# Binding the helical face of a Phycicoccus acetyltransferase

A tryptophan on a helix offers its broad ring at the centre of this site, with small residues beside it and charged ones at the edges. The target is a putative acetyltransferase from Phycicoccus, and the binder is an 83-residue minibinder. All structures and outcomes here are computed, and none has been confirmed by experiment.

Target sequence: MSAVTVREVTSADIDALVEFDATLFADDAWPATTWWAELAERPRREYLVLEQDGALLAYGGVDHGGESADIMTVAVVREAQGRGHGAAMLDALEEAAGRRGATGALLEVRADNAPALALYERAGWRQLHVRRRYYQPGDVDALILGKTLLTGPAERGTTEAFGNNAGGGEGE

Starting binder: MVKVKGPNEKAVEILSKYDVEKITIDELVEIFEKEGYKALFPESDEDAEDEDLRFKLAKFEDEDGKKFLVLIYKGEATVIPLK

Computed backbone of the complex, before any changes:
């Protein structure tokens, strides 16, 4: 069993993404033309997949808008749900945004999507706003969530390693 | 079956003059540049082992600054407006 990896979406993924999106999002699913348009907007629009043994587990995207990034989508293939892949995908997107200099990120989510809301809350996202009756049909509210991101391109190589090994310092 | 579709009637008319399965990405760019469009970020994989994965994709800008894609994929040409 191979490790789970993250990689960029390529044109070879588009047919599969269209199929997965249709099964997950029904009326909100992106057609092929939308996926091709998003691919053409690289590097501003960045789409990633989580993969194991050639099988897609999750996919997601971010719009690198400068100081604030927008998480465009986070999806977990149905058979892969309930195993932490949503959190891993979200973490990869947040890391990508931070590498590009974003200090914050935004997303919107259906108020009736309890699993997604739980995922985002655990990942430190907070509700900022409500757009009432935003999603149709059904007049479902959209929740606008935000998160402050760590800044700086070099998160590796911090000096925390020296702070951790001092036994006298653990009173914190 | 060769289909050329999209709301950009001028781009569709240009493409209709060609067998879109037989033009290369470089030829696609030349065709539109001769018509006064500016080509942006052309990309293709014309040699993929799986013929169903072969594509030609180019972004063009017209004289008014409006952008669109031309996608040639699986024997069809699609003109996709961008905003």
């Amino acid at each position: 069993m191979s490790a789970v990896t993250v990689r960029e979406v390529t044109s070879a993924d588009i047919d599969a993404l269209v199929e997965f999106d249709a099964t997950l999002f029904a009326d909100d699913a992106w057609p092929a033309t939308t996926w091709w348009a998003e691919l053409a907007e690289r590097p501003r629009r960045e789409y990633l997949v989580l993969e194991q043994d050639g099988a897609l587990l999750a996919y997601g995207g971010v719009d690198h808008g400068g100081e604030s990034a927008d998480i465009m989508t986070v999806a977990v293939v149905r058979e892969a749900q309930g195993r932490g892949h949503g959190a891993a995908m979200l973490d990869a997107l947040e890391e990508a945004a931070g590498r590009r200099g974003a200090t914050g990120a935004l997303l919107e989510v259906r108020a009736d999507n309890a699993p997604a809301l739980a995922l985002y809350e655990r990942a430190g996202w907070r509700q900022l706003h409500v757009r009432r009756r935003y999603y149709q049909p059904g007049d479902v509210d959209a929740l606008i969530l935000g998160k402050t991101l760590l800044t700086g391109p070099a998160e590796r190589g911090t000096t925390e390693a020296f702070g951790n090994n001092a036994g006298g310092g653990e009173g914190e | 079956m060769v289909k050329v579709k999209g709301p950009n009637e001028k781009a569709v008319e240009i493409l209709s003059k060609y067998d879109v399965e037989k033009i290369t990405i470089d030829e696609l760019v030349e065709i539109f540049e001769k018509e006064g469009y500016k080509a942006l970020f052309p990309e293709s994989d014309e040699d993929a082992e799986d013929e169903d994965l072969r594509f030609k994709l180019a972004k063009f800008e017209d004289e008014d600054g409006k952008k669109f894609l031309v996608l040639i994929y699986k024997g069809e040409a699609t003109v996709i407006p961008l905003k």

The binder meets the target with four strands. Its Phe55, Leu57, Leu71 and Tyr73 surround target Trp36, while its Glu43, Lys59 and Lys74 form salt bridges with target Arg42, Glu41 and Asp15, respectively. Each step alters the best design so far, called the reference, and is judged against it.

## The first strand and the tryptophan patch

What does Ser44Ala do to a binder position on the first strand with no lasting target contact? It is predicted to be advantageous and enters the reference. Alanine makes no lasting contact either, so the contacts do not explain the gain.

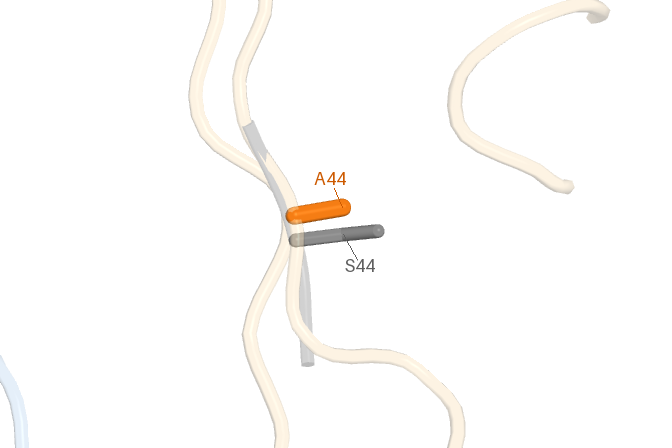
Binder Ser44Ala is shown with the old side chain in gray and the new in orange; target residues, blue in other close-ups, are too distant to draw. In every panel, a dashed line is a polar contact in that particular model; the text counts only contacts that most of the models share.

How does Tyr73Leu fare on the third strand, where the binder's tyrosine hydrogen-bonds to target Asp15 and rests against Trp36? It brings a large predicted loss. The variant cannot be placed reliably on the target. Leucine has neither ring nor hydroxyl, so it probably reproduces neither interaction well.

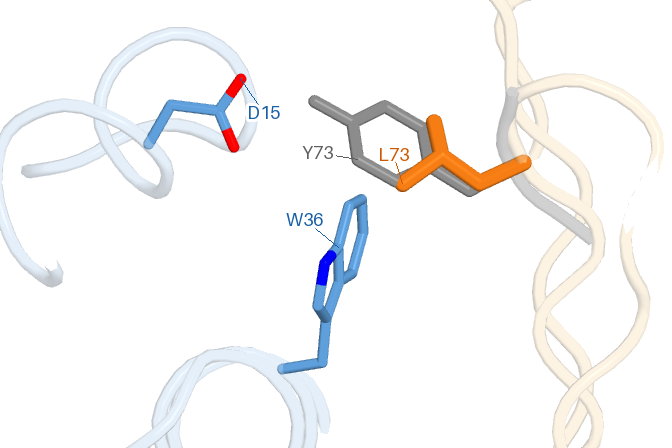
Binder Tyr73Leu is shown with target Asp15 and Trp36.

What follows from combining Asp52Glu, Phe55Tyr and Thr78Asn? The binder's loop residue Asp52 has no stable partner, Phe55 on the second strand lies against target Ser11 and Trp36, and Thr78 on the fourth grazes target Thr33. The variant is expected to be a weaker binder. Tyr55 keeps the old packing, while Glu52 and Asn78 make no consistent contact. This step alone cannot assign the blame.

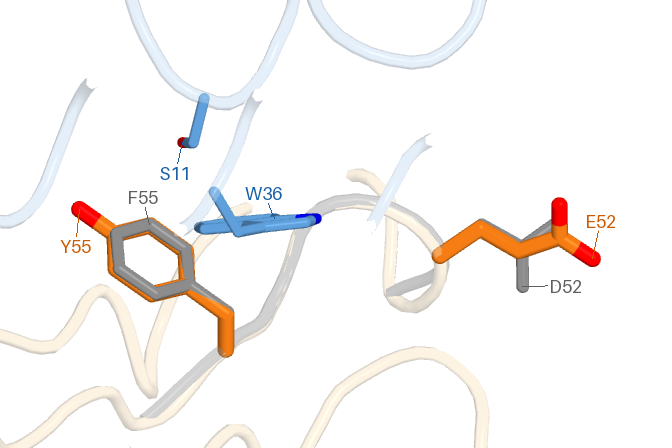
Binder Phe55Tyr and Asp52Glu appear with target Ser11 and Trp36, the old binder overlaid on the new pose.

What about Thr78Asn alone, at that light contact with target Thr33? It is predicted to diminish binding, and its placement is uncertain. It could therefore account for the preceding loss. Threonine's branched side chain suits strands, so asparagine may support the sheet less well.

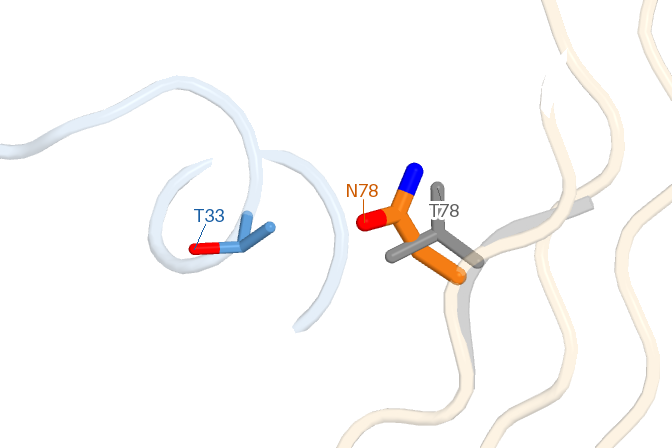
Binder Thr78Asn is shown with target Thr33.

## The charged edge and the central strands

How does the interface respond to Lys59Gln, where the binder's second strand forms a salt bridge with target Glu41? The substitution is predicted to be severely damaging. No dependable pose emerges. Glutamine is polar but neutral, which suggests that the positive charge matters.

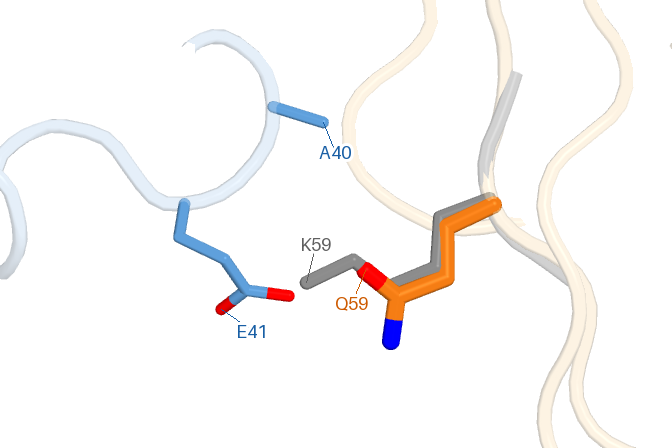
Binder Lys59Gln appears with target Ala40 and Glu41, the variant overlaid on the earlier pose.

What do Phe55Trp, Ile80Met and Leu82Met do together? Binder Phe55 contacts target Ser11 and Trp36, Ile80 on the fourth strand sits against target Thr33, and the loop residue Leu82 brushes target Ala37 and Glu41. A much weaker binder is expected. Its contacts cannot be read with confidence. The larger ring may crowd target Trp36, but either methionine could also be responsible.

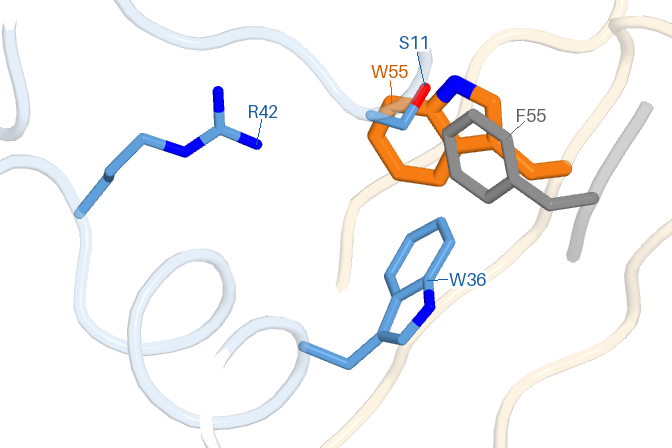
Binder Phe55Trp is shown with target Ser11, Trp36 and Arg42.

What happens with Tyr73Phe, which keeps the ring that meets target Trp36 and removes the hydroxyl bonded to Asp15? Predicted binding falls sharply, leaving no trustworthy pose. Since both phenylalanine and leucine fare badly, the hydroxyl appears important, and a hydrophobic side chain alone seems insufficient.

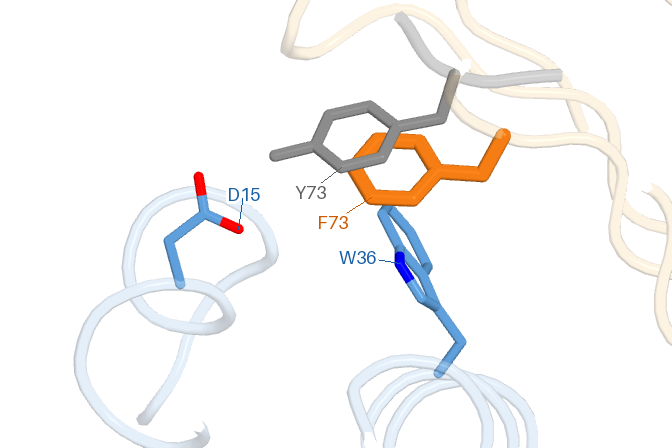
Binder Tyr73Phe is shown with target Asp15 and Trp36.

How do Lys59Tyr, Leu71Tyr and Ile80Leu fare as a set? The old binder residues respectively pair with target Glu41, meet Trp36 from the third strand and lean on Thr33. The predicted loss is large, and the complex is not modelled with confidence. The missing charge is a plausible cause, although added bulk beside target Trp36 or the reshaped side chain at binder position 80 may contribute.

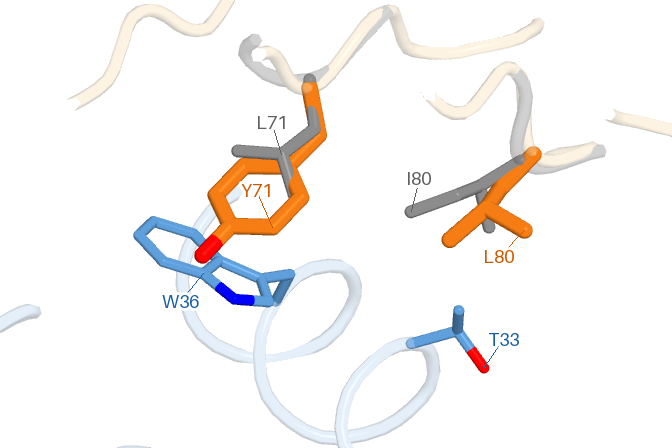
Binder Leu71Tyr and Ile80Leu appear with target Thr33 and Trp36, the variant overlaid on the earlier pose.

## Along the helix from target Thr33 to Ala40

What does Leu69Val change on the binder's third strand, where leucine covers target Ala37 and Ala40? It is predicted to be tolerated, with about the same result, and the reference stays. The shorter valine retains only target Ala40, while binder Phe41 gains contact with target Pro43. These shifts may offset each other.

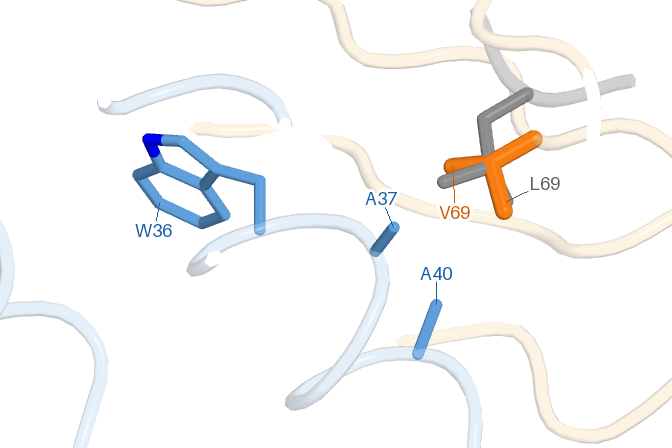
Binder Leu69Val is shown with target Trp36, Ala37 and Ala40.

What if Leu69Val comes with Pro42Ile and Phe55Tyr? Binder Pro42, on the first strand, has no persistent target contact, whereas Phe55 meets target Ser11 and Trp36, and Leu69 the two target alanines. The combination is predicted to boost binding greatly, and all three substitutions join the reference.

Tyr55 keeps the same partners, Val69 retains target Ala40, and Ile42 still has no regular contact. Elsewhere, binder Phe41 now reaches target Arg42, and binder Leu57 reaches target Leu39. Proline fits strands poorly, so replacing it may let the sheet settle, but no variant isolates that change.

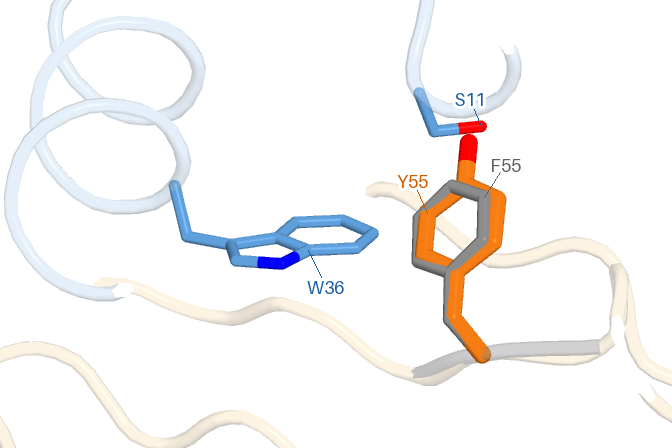
Binder Phe55Tyr appears with target Ser11 and Trp36, the old binder overlaid on the new pose.

How does Ile80Thr affect the spot where the binder's isoleucine presses against target Thr33? It is predicted to be damaging. Threonine only skims that residue. Binder Val69 gains target Ala37, but binder Leu53 and Leu57 lose target Ala12 and Leu39, respectively. A smaller, more polar side chain probably lets the sheet shift.

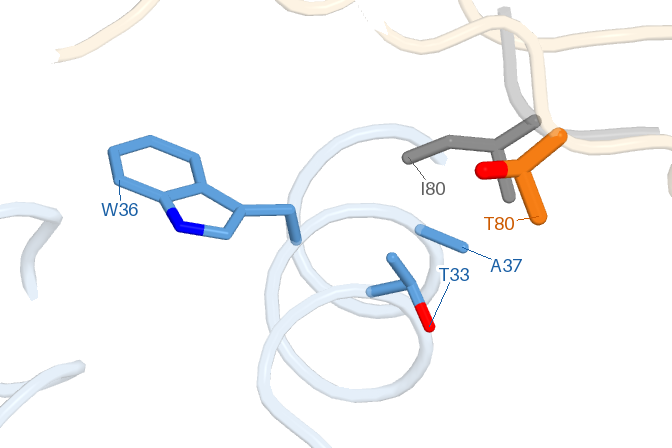
Binder Ile80Thr is shown with target Thr33, Trp36 and Ala37.

What comes of Phe41Ile on the first strand, where the binder's ring lies against target Ala40 and Arg42? The result is a large predicted loss. Isoleucine scarcely reaches either residue, and binder Leu57 parts from target Leu39. The ring's reach and flat face seem to suit this end of the helix.

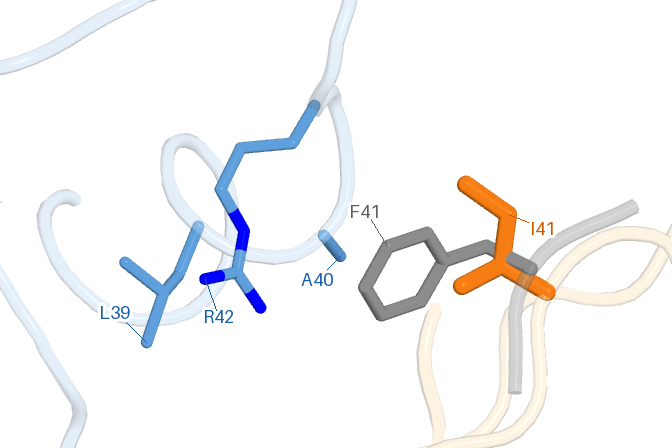
Binder Phe41Ile is shown with target Leu39, Ala40 and Arg42.

## Around target Glu41 and Arg42

What does Lys59Ile do, putting a hydrophobic residue in place of the binder's charged partner for target Glu41? This variant is expected to be a far weaker binder. It has no reliable pose. As with glutamine, loss of the salt bridge is the likely reason.

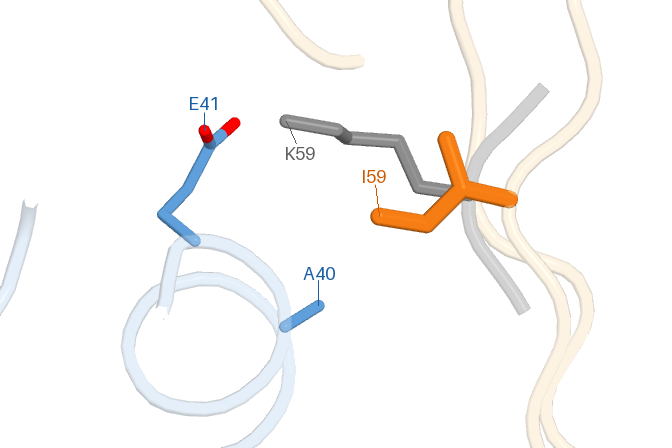
Binder Lys59Ile is shown with target Ala40 and Glu41.

How does Leu82Phe fare in the binder loop that lightly touches target Ala37 and Glu41? It is predicted to diminish binding. The ring settles against target Glu41, but binder Leu53 loses target Ala12. Extra bulk at one edge may tilt the binder away from the other.

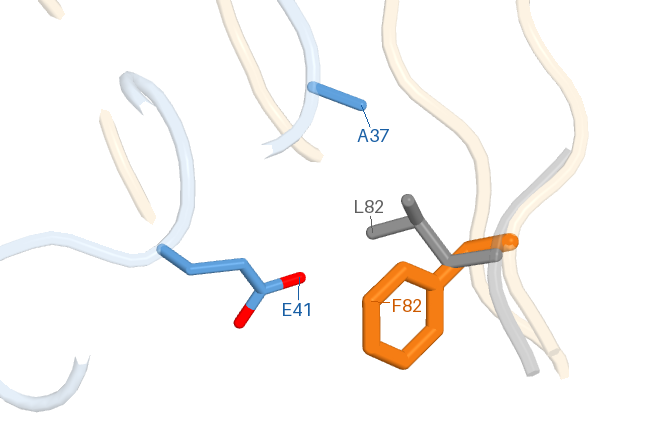
Binder Leu82Phe is shown with target Ala37 and Glu41.

What is the joint effect of Lys59Thr, Lys74Arg and Ile80Leu? Binder Lys59 pairs with target Glu41, the loop residue Lys74 pairs with target Asp15, and Ile80 contacts target Thr33. The set is predicted to be highly damaging. Arg74 and Leu80 preserve their positions' interactions, whereas Thr59 trades the salt bridge for a hydrogen bond to the backbone of target Ala40. Binder Leu82 gains packing against target Glu41, and binder Leu53 loses target Ala12. The lost charge is again the leading suspect, though it is not isolated here.

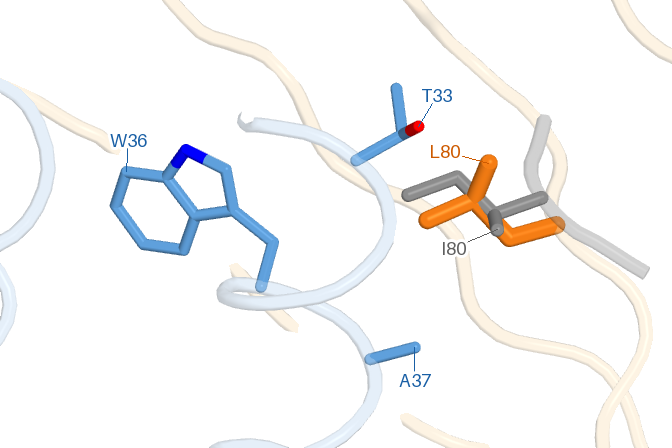
Binder Ile80Leu is shown with target Thr33, Trp36 and Ala37.

Where do Glu43Lys, Leu57Met and Pro81Val lead? Binder Glu43 on the first strand pairs with target Arg42, Leu57 on the second spans target Trp36, Leu39 and Ala40, and Pro81 on the fourth has no stable partner. Predicted binding drops steeply, and the binder's placement is unresolved. Lysine may repel target Arg42, but the other substitutions could share the blame.

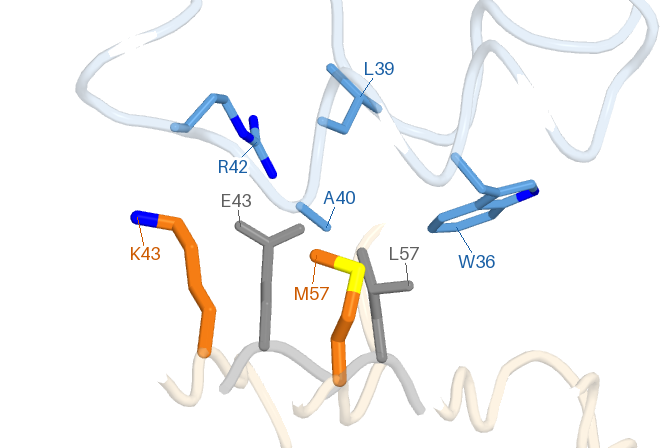
Binder Leu57Met and Glu43Lys are shown with target Trp36, Leu39, Ala40 and Arg42.

What happens when Glu43Tyr replaces the binder's acidic partner for target Arg42 with a ring? A much weaker binder is expected. Tyrosine lies against the arginine, but that packing apparently cannot make up for the attraction between opposite charges.

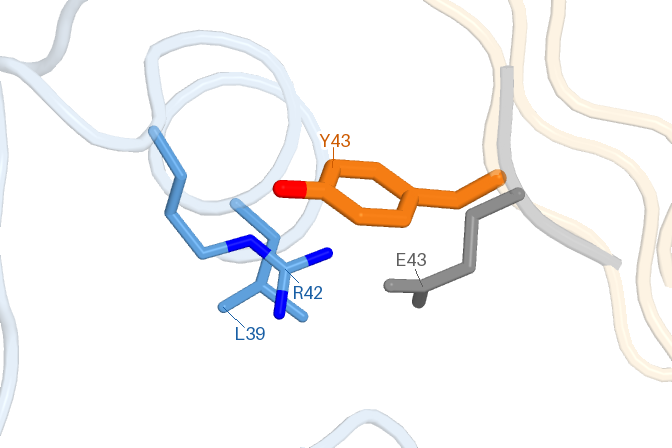
Binder Glu43Tyr is shown with target Leu39 and Arg42.

How do Phe41Met, Glu43Asp and Lys83Glu work together? Binder Phe41 touches target Ala40 and Arg42, Glu43 bridges to that arginine, and the terminal Lys83 has no lasting contact. They give a predicted loss. Asp43 keeps the salt bridge, Met41 retains only target Ala40, and Glu83 remains unengaged. Losing the ring may matter, as with isoleucine, although the shorter acid and the reversed terminal charge cannot be ruled out.

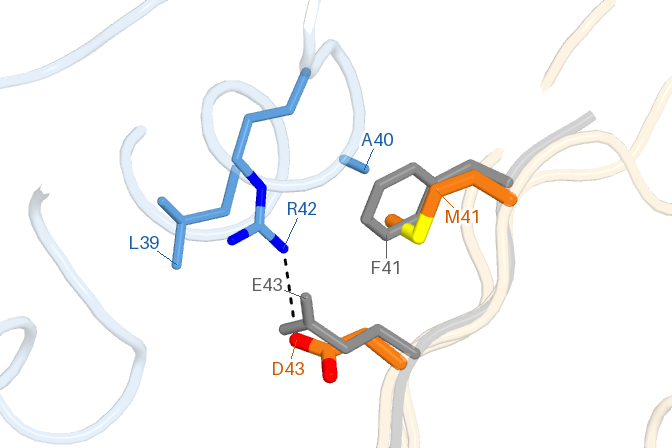
Binder Phe41Met and Glu43Asp are shown with target Leu39, Ala40 and Arg42.

## The whole interface

The best design carries Pro42Ile, Ser44Ala, Phe55Tyr and Leu69Val. It is expected to be a much stronger binder than the starting design, and its interface is modelled with confidence.

Final binder: MVKVKGPNEKAVEILSKYDVEKITIDELVEIFEKEGYKALFIEADEDAEDEDLRYKLAKFEDEDGKKFVVLIYKGEATVIPLK

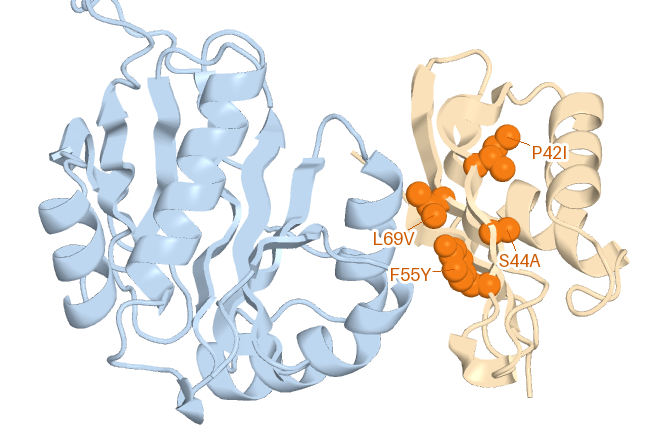
The final complex shows the target in pale blue and the binder in pale orange, with side chains that differ from the start as orange spheres.

The predictions favor a sheet that surrounds target Trp36 with aromatic and aliphatic side chains, here binder Tyr55, Leu57, Leu71 and Tyr73. Position 73 prefers tyrosine over phenylalanine or leucine, although its hydrogen bond to target Asp15 is not seen in the final model. Around this core, they favor a ring at binder position 41 against target Ala40 and Arg42, and a hydrophobic isoleucine at 80 against target Thr33. Binder position 69 accepts leucine or valine, and 78 prefers threonine to asparagine. Both gains include a first-strand substitution without a steady target contact, so supporting positions deserve attention too.

At the edges, the predictions favor complementary charges: binder Lys59 for target Glu41 and an acid at binder position 43 for target Arg42. Binder Lys74 likewise pairs with target Asp15, though no step removes its charge. The computed losses argue against trading salt bridges for neutral contacts, shrinking binder position 41 or 80, and adding a bulky ring at 82.